# Designing a minibinder for a putative universal stress protein

A lone tyrosine stands out at this site on a putative universal stress protein from an unclassified Halodesulfovibrio. What should a 74-residue minibinder offer that ring and the surface around it? All structures and outcomes here are computed rather than measured, with each effect drawn from a comparison of predicted interfaces.

Target sequence: MKPQKILVPIDGSIPSKNAAKYAASLASQNGAKVILLHVYGPISQLLSGKGLQLVKEELSGHAEKLLQEYKVLLEDCGASVTTISRAGGTGNVILNVADEIGCDLIVMGSRGHSAIEGAIMGSVAIKVLHGAKCPVLVTRQLREYYPDQACFV

Starting binder: MEKELKFEVGSEDGIPFLYIDLDPDTGLSIIIPGKSPEELIERAAEILRNVLGMDEEELKKVLEKIKKEMEKLK

Here is the predicted structure of the unmutated complex.
């Protein structure tokens, strides 16, 4: 029952980069696929027509650039990496995509030292942990970035 | 491996969870949610065995300790 599809939400932060590297290391060891997900938005429901289209194009373009940066970051891991970008509320989109692709594992970063004293998870992580149908691995960065902990053994 | 595994059992916003500190030097930790103690133990076993490669003898010991800690929540 080793995971075959690992979903990794990313937002450009150091915690999400560490989560992606850890997921790629696991995927390389197990021959699994990493699916990177960036959620953008939500987009105001007051927008319509050309205004909506322009905002969607700008946000999706930023998402594509960010996802490409992560693909480069993971390039040397030997894991298969694909990307998805979606608009919406972050927690709900993560859960919906996990169901759509049938992922076996979600790997995501927590907020490190929580923004809420005494809490170890952000609101998105809590929502995903509550609603996920597959195991969720939440990585917590107790130390600063570890470049030598990339996807190489 | 036993020396690197520290765990805590707790509840946050009505969601029971198991926290495992895999390697404090690298900052790797896992948090496993569950809707019941049985689900938490099953998810923990899956991750420890299948993701982290823990052998069955060590896994049995770790799961037993986790079960004891979960009884304190109830």
């Amino acid at each position: 029952m080793k995971p075959q599809k690992i979903l990794v939400p990313i937002d450009g932060s150091i915690p999400s980069k560490n989560a992606a590297k850890y997921a790629a290391s696991l995927a390389s060891q197990n021959g699994a696929k990493v699916i990177l997900l960036h959620v953008y938005g939500p987009i105001s429901q007051l927008l319509s027509g050309k205004g909506l289209q322009l905002v969607k194009e700008e946000l999706s373009g930023h998402a594509e650039k960010l996802l490409q940066e992560y693909k480069v970051l993971l390039e040397d891991c030997g894991a298969s990496v694909t990307t998805i970008s979606r608009a919406g509320g972050t927690g709900n989109v993560i859960l919906n995509v996990a169901d759509e692709i049938g992922c076996d594992l979600i790997v995501m970063g927590s907020r490190g030292h929580s923004a809420i004293e005494g809490a170890i998870m952000g609101s998105v992580a809590i929502k995903v942990l509550h609603g996920a149908k597959c195991p969720v691995l939440v990585t917590r960065q107790l130390r600063e970035y570890y470049p030598d902990q990339a996807c190489f053994v | 491996m036993e020396k690197e595994l520290k765990f805590e059992v707790g509840s946050e916003d009505g969601i029971p969870f198991l926290y495992i500190d895999l390697d404090p030097d690298t900052g790797l930790s896992i948090i496993i949610p569950g809707k019941s103690p049985e689900e938490l133990i099953e998810r923990a076993a899956e991750i420890l065995r299948n993701v982290l490669g823990m052998d069955e003898e060590e896994l049995k010991k770790v799961l037993e300790k986790i079960k004891k800690e979960m009884e304190k929540l109830k």

Each candidate makes substitutions in the incumbent, the best binder so far.

1. What happens when K35R turns a loop lysine into arginine? It is predicted to boost binding greatly, and this candidate becomes the incumbent. The starting binder cannot be placed reliably, but now Arg35 lies against target Leu129 and His130 and hydrogen-bonds to their backbone and that of Ala132. Its guanidinium group plausibly suits the carbonyls exposed where a helix ends.

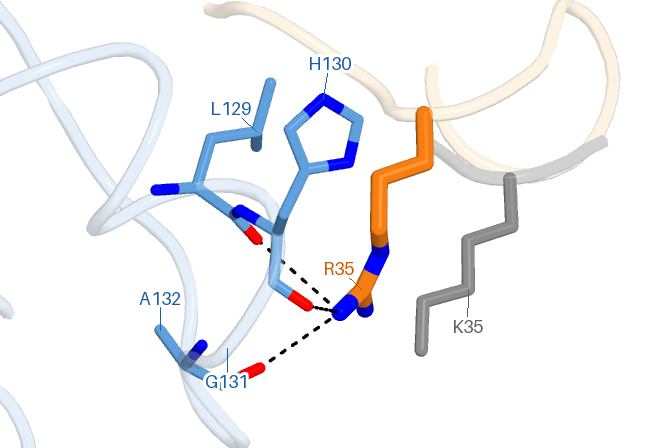
K35R, with the old side chain gray, the new one orange, and target Leu129, His130, Gly131 and Ala132 blue. Each close-up shows one of several predicted models, with close polar atoms joined by dashes; the discussion ignores those that don't recur across predictions.

2. How does the binder take S29N in its third strand, with E46D and L52V in its first helix? They are expected to hurt badly. In the incumbent, Ser29 pairs backbones with target Arg140, while Glu46 and Leu52 graze target Pro135 and Tyr22. The candidate has no dependable placement, so its contacts cannot tell us why.

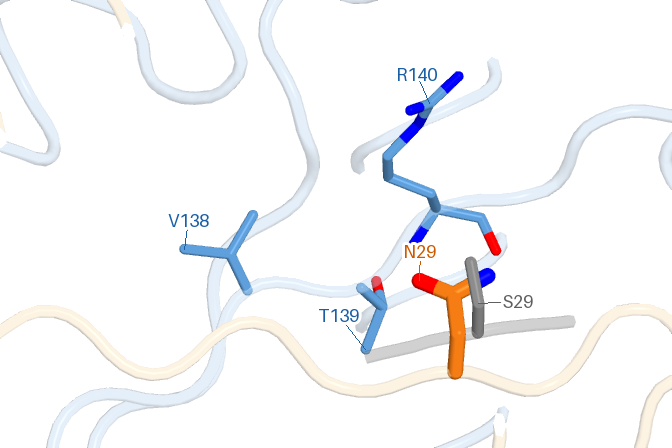
S29N, overlaid on the earlier pose, near target Val138, Thr139 and Arg140.

3. What about I31L, I47E and L52Q? These are predicted to diminish binding sharply, leaving no trustworthy pose. The incumbent's Ile31 rests against target Ile120, Val138 and Arg140, and its Ile47 against Pro135 and Leu137. A charge on that last, nonpolar patch is a likely culprit, though it is not tested alone.

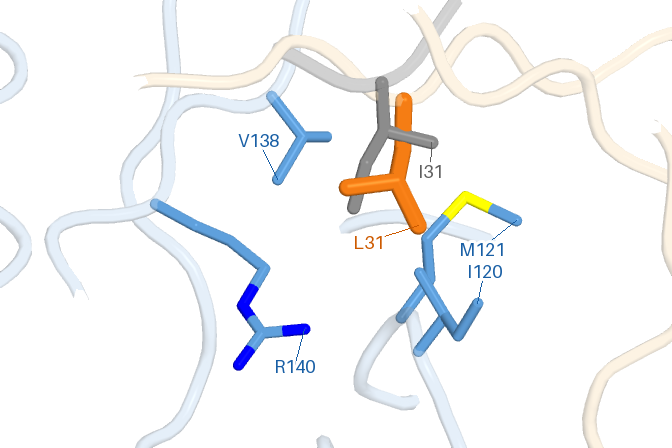
I31L, overlaid on the earlier pose, with target Ile120, Met121, Val138 and Arg140.

4. Where do D25E, I30Q and R35Q lead? They are expected to hurt severely, and the binder's position again becomes uncertain. Glutamine replaces both the strand isoleucine that meets target Tyr22 and Leu137 and the arginine beside target His130. Either loss could matter.

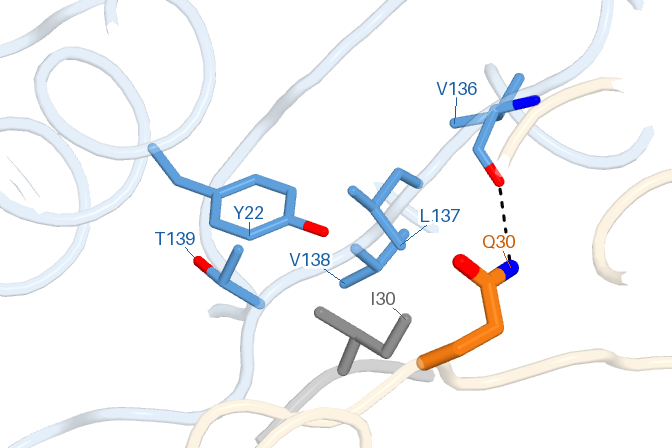
I30Q beside target Tyr22 and Val136 through Thr139.

5. What would you expect from L22I, R35I and E46K? The set is predicted to diminish binding greatly. Binder Ile35 still touches target Leu129 and His130, but its hydrocarbon side chain cannot make arginine's hydrogen bonds. Binder Ile22 only brushes target Tyr22, while Lys46 settles against target Pro135. The losses apparently outweigh the gains.

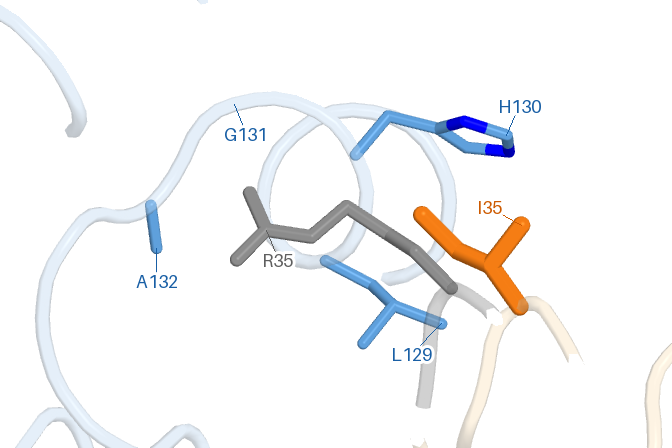
R35I beside target Leu129 through Ala132.

6. Do E12Q in the first strand and K67R in the second helix matter? They are expected to help, and both carry forward. Binder Glu12 touched target Ala119 and hydrogen-bonded to the backbone of Ile120; Gln12 bonds to the backbones of Ile120 and Met121 and leans on Met121. An amide can both donate and accept hydrogen bonds, which may suit this loop. Binder Arg67 makes no lasting contact, though its effect is not separated out.

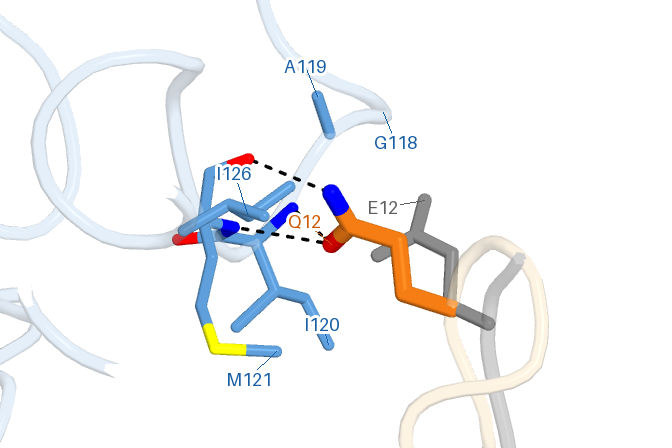
E12Q with target Gly118 through Met121, and Ile126.

7. How do F17Y, S29V and E46W fare? They are predicted to boost binding, giving a new incumbent. Binder Val29 keeps the backbone pairing with target Arg140 and adds packing against Arg140 and Leu142. Binder Trp46 reaches target Pro3 as well as Pro135, while Tyr17 stays on target Ile120 and Met121. Valine favors strands and aromatic rings stack well on prolines, so both may contribute.

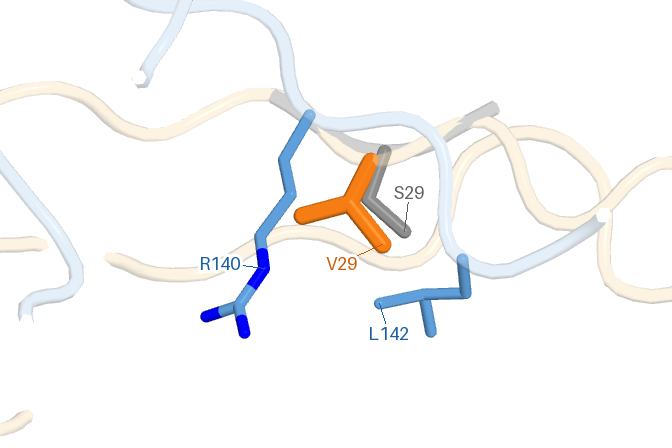
S29V next to target Arg140 and Leu142.

8. What follows from L22V, P33T and I47L? They are expected to hurt a great deal. Binder Val22 loses target Tyr22, and Thr33 keeps target Leu129 but loses Met121. Where binder Ile47 covered target Pro135 and Leu137, leucine merely skims Leu137. Packing thins in several places, suggesting that shape matters along with hydrophobicity.

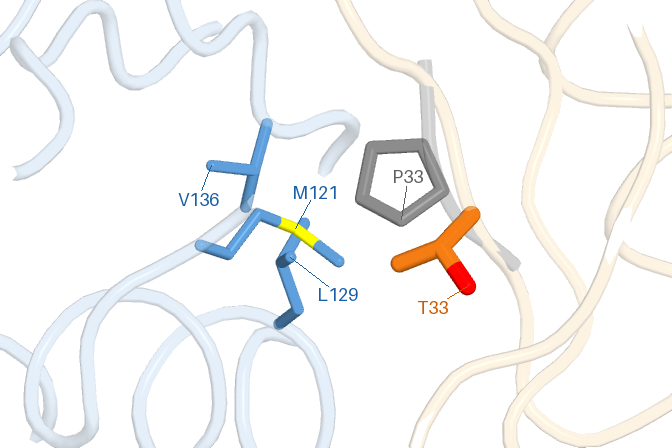
P33T with target Met121, Leu129 and Val136.

9. And if the substitutions are I15A, Y17M and E39D? They are predicted to diminish binding steeply. On the binder's second strand, Ala15 gives up target Ile126, and Met17 retains target Met121 without Ile120. Binder Asp39 loses a faint touch on target Leu129. Reduced coverage of this hydrophobic patch is the likeliest explanation.

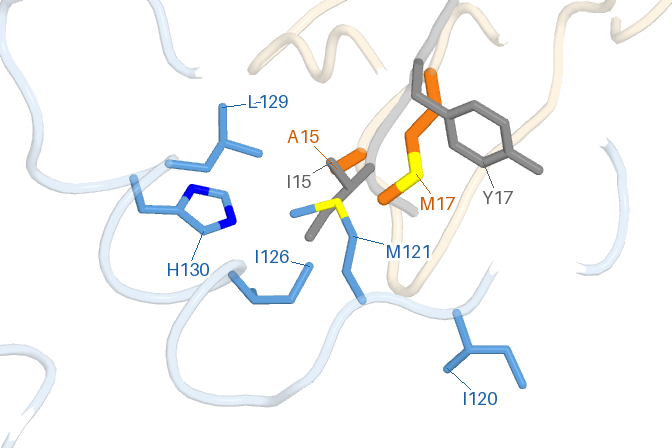
Y17M and I15A with target Ile120, Met121, Ile126, Leu129 and His130.

10. What do Y17I, G27L and I32W do together? They are expected to hurt heavily. The pose shifts, and binder residue 27 pairs with the backbone of target Val138 instead of Leu142. Neither Ile17 nor Trp32 holds a stable contact with the target. Salt bridges form from binder Asp21 and Asp25 to target Arg140 and Arg143, but seemingly cannot compensate.

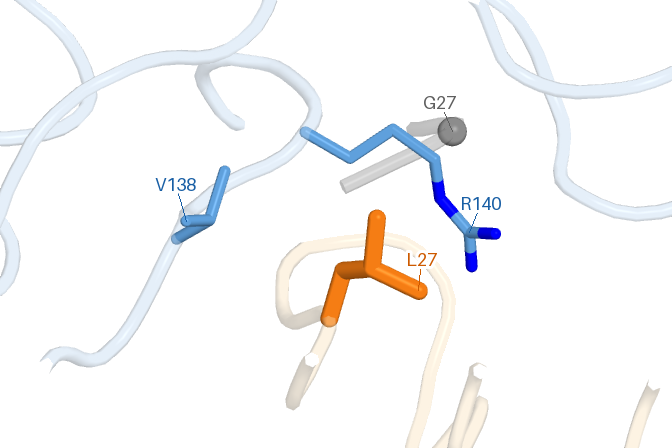
G27L, with the old binder overlaid on the new pose, near target Val138 and Arg140.

11. What does P33A do on its own? It is predicted to diminish binding. The binder's proline spans target Met121 and Leu129, whereas alanine reaches only Leu129, and nearby binder Arg35 loses its hydrogen bond to target His130. In this incumbent, the ring may both supply packing and position the following loop.

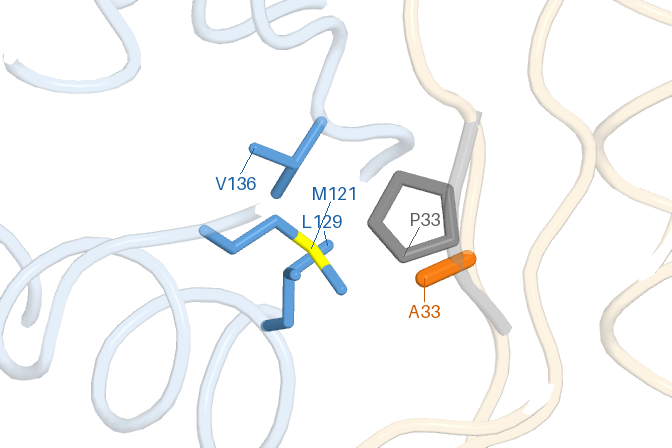
P33A near target Met121, Leu129 and Val136.

12. Does lengthening a loop acid with D25E change anything? Predicted binding stays about the same, so the incumbent stands. Binder Asp25 grazes target Arg143, and Glu25 hydrogen-bonds to it through its own backbone, a contact that needs no particular side chain.

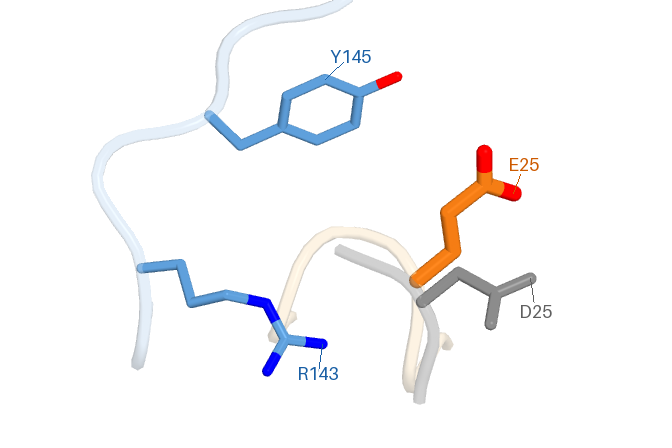
D25E with target Arg143 and Tyr145.

13. What of R35K, R43N and V51I? They are expected to make little difference and are not kept. Binder Lys35 lies on target Leu129 and His130 without the hydrogen bond, Asn43 keeps target Pro135 but drops Cys134, and Ile51 meets target Pro3 and Leu26 as valine did. Arginine at 35 thus seems dispensable here, despite its earlier effect.

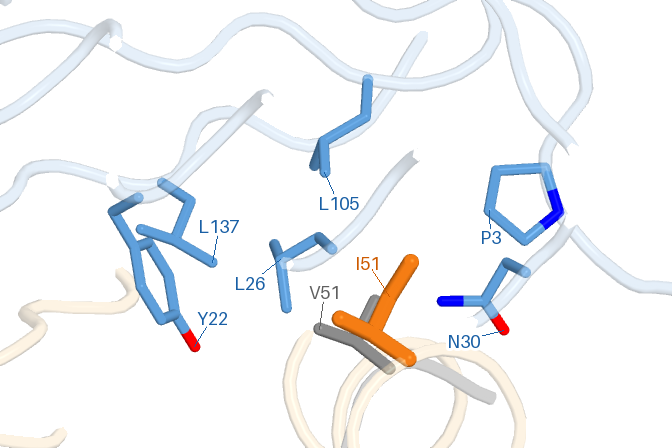
V51I among target Pro3, Tyr22, Leu26, Asn30, Leu105 and Leu137.

14. How does a candidate with R35P and I47M compare? The pair is expected to hurt. Binder Pro35 touches target Leu129 but loses His130 entirely, and Met47 trades target Pro135 for Leu105 while keeping Leu137. Either change could account for the decline.

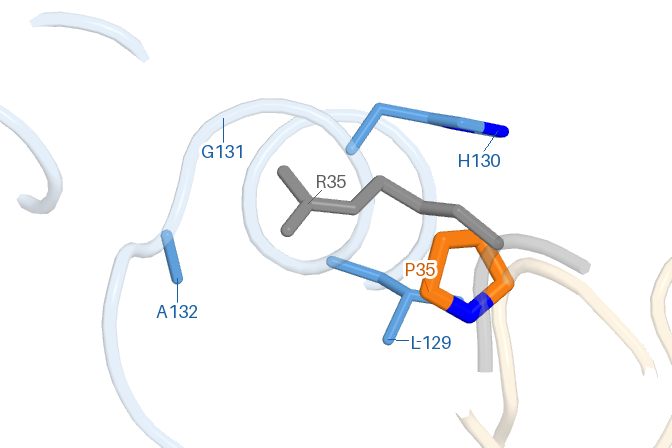
R35P alongside target Leu129 through Ala132.

15. Which way do L28F, P33G and L48M move things? They are predicted to boost binding, and all join the incumbent. Binder Phe28 keeps target Tyr22, now with an aromatic ring, and exchanges Phe152 for Thr139. Gly33 makes only glancing contact with the target, and Met48 none that persists. Elsewhere, binder Gln12 gains target Ile126, while Asp13 and Ile15 gain target His130. Glycine may permit a settling that alanine did not, or its companions may offset its cost.

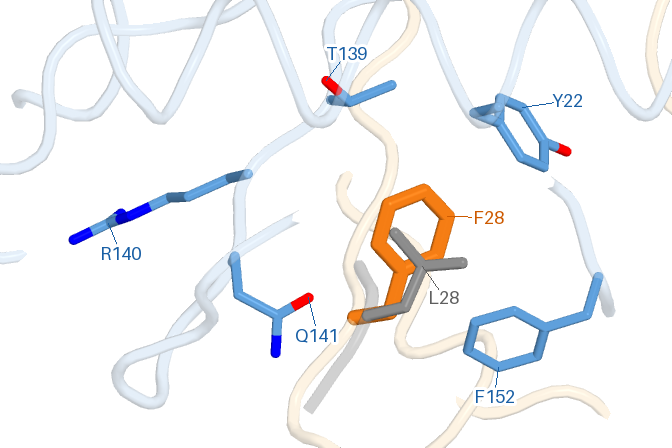
L28F with target Tyr22, Thr139, Arg140, Gln141 and Phe152.

16. What comes of D13N, I32F and R35H? They are predicted to diminish binding markedly. Binder Asn13 loses the backbone hydrogen bond to target His130, and Phe32 only skims target Leu129 and Val136. Binder His35 does bond to His130, but Gln12 loses its bond to target Ile120 and Ile31 its packing there, so the damage may be distributed.

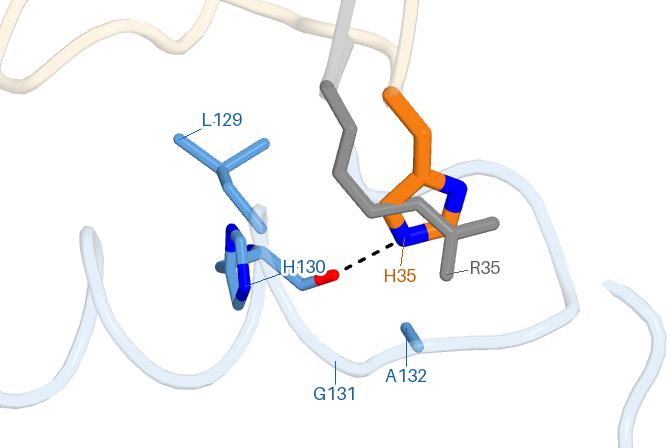
R35H near target Leu129 through Ala132.

17. Does the binder notice P24E in a loop? Expected binding is essentially unchanged, and proline stays. Either residue hydrogen-bonds to target Arg143 through its own backbone, which probably explains the indifference.

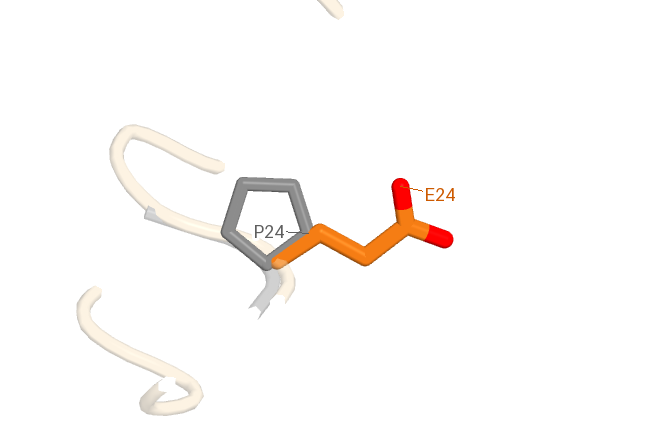
P24E, with no target residue near enough to draw.

18. What is the effect of Y19E with L63M? Predicted binding holds roughly level, and neither is adopted. Binder residue 19 exchanges packing on target Ile120 for a salt bridge with Arg140, perhaps an even trade. Binder residue 63 has no regular target contact in either form.

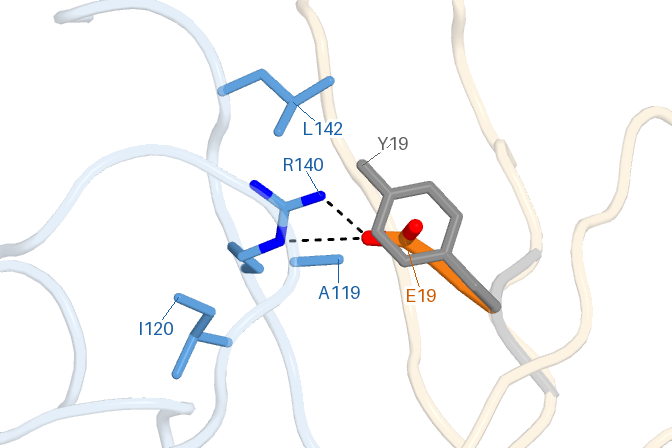
Y19E with target Ala119, Ile120, Arg140 and Leu142.

19. How do I15F, T26I and I31V turn out? They are expected to hurt greatly. Binder Phe15 keeps target His130 but loses Ile126 and Leu129. Binder Ile26 touches target Tyr145 in place of backbone bonds to Gln141 and Arg143. Binder Val31 preserves strand pairing but stops packing against target Ile120 and Val138. Each could contribute to a poorer fit.

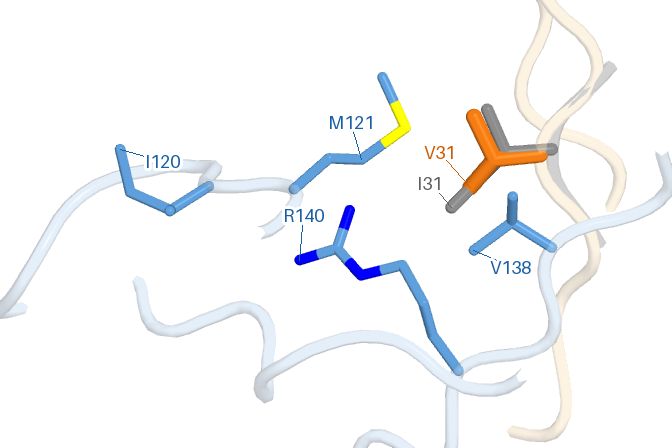
I31V beside target Ile120, Met121, Val138 and Arg140.

The best design overall is candidate 15, which carries E12Q, F17Y, L28F, S29V, P33G, K35R, E46W, L48M and K67R. Its interface is modelled with confidence, and it is predicted to bind far better than the start.

Final binder: MEKELKFEVGSQDGIPYLYIDLDPDTGFVIIIGGRSPEELIERAAWIMRNVLGMDEEELKKVLEKIRKEMEKLK

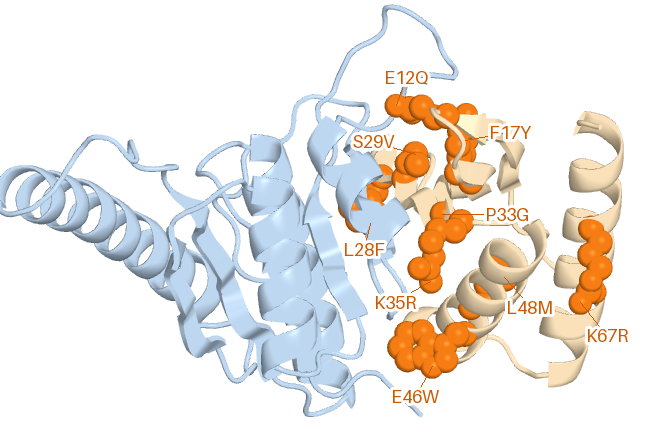
The final complex, with the target pale blue, the binder pale orange, and side chains that differ from the start as orange spheres.

So what does this target want? The predictions favor a binder strand whose Gly27, Val29 and Ile31 pair with the backbones of target Leu142, Arg140 and Val138, surrounded by closely fitted hydrophobic side chains. Binder Ile15, Tyr17 and Ile31 cover the patch formed by target Ile120, Met121, Ile126 and Leu129. Binder Phe28 meets target Tyr22, while Ile30, Trp46, Ile47 and Val51 cover the surface around target Pro3, Leu26, Pro135 and Leu137. Among polar residues, they favor an amide at binder position 12 for the target's loop backbone, and a long basic side chain at 35 beside target His130.

Binder positions 24 and 25 tolerate glutamate, as 19 appears to. The predictions argue against polar residues at 30 and 47, reshaping the isoleucines at 15, 31 and 47, removing the ring at 17, and adding bulk at 27 or 32. Most of these preferences come from grouped substitutions, so they are firmer for whole patches than for single residues.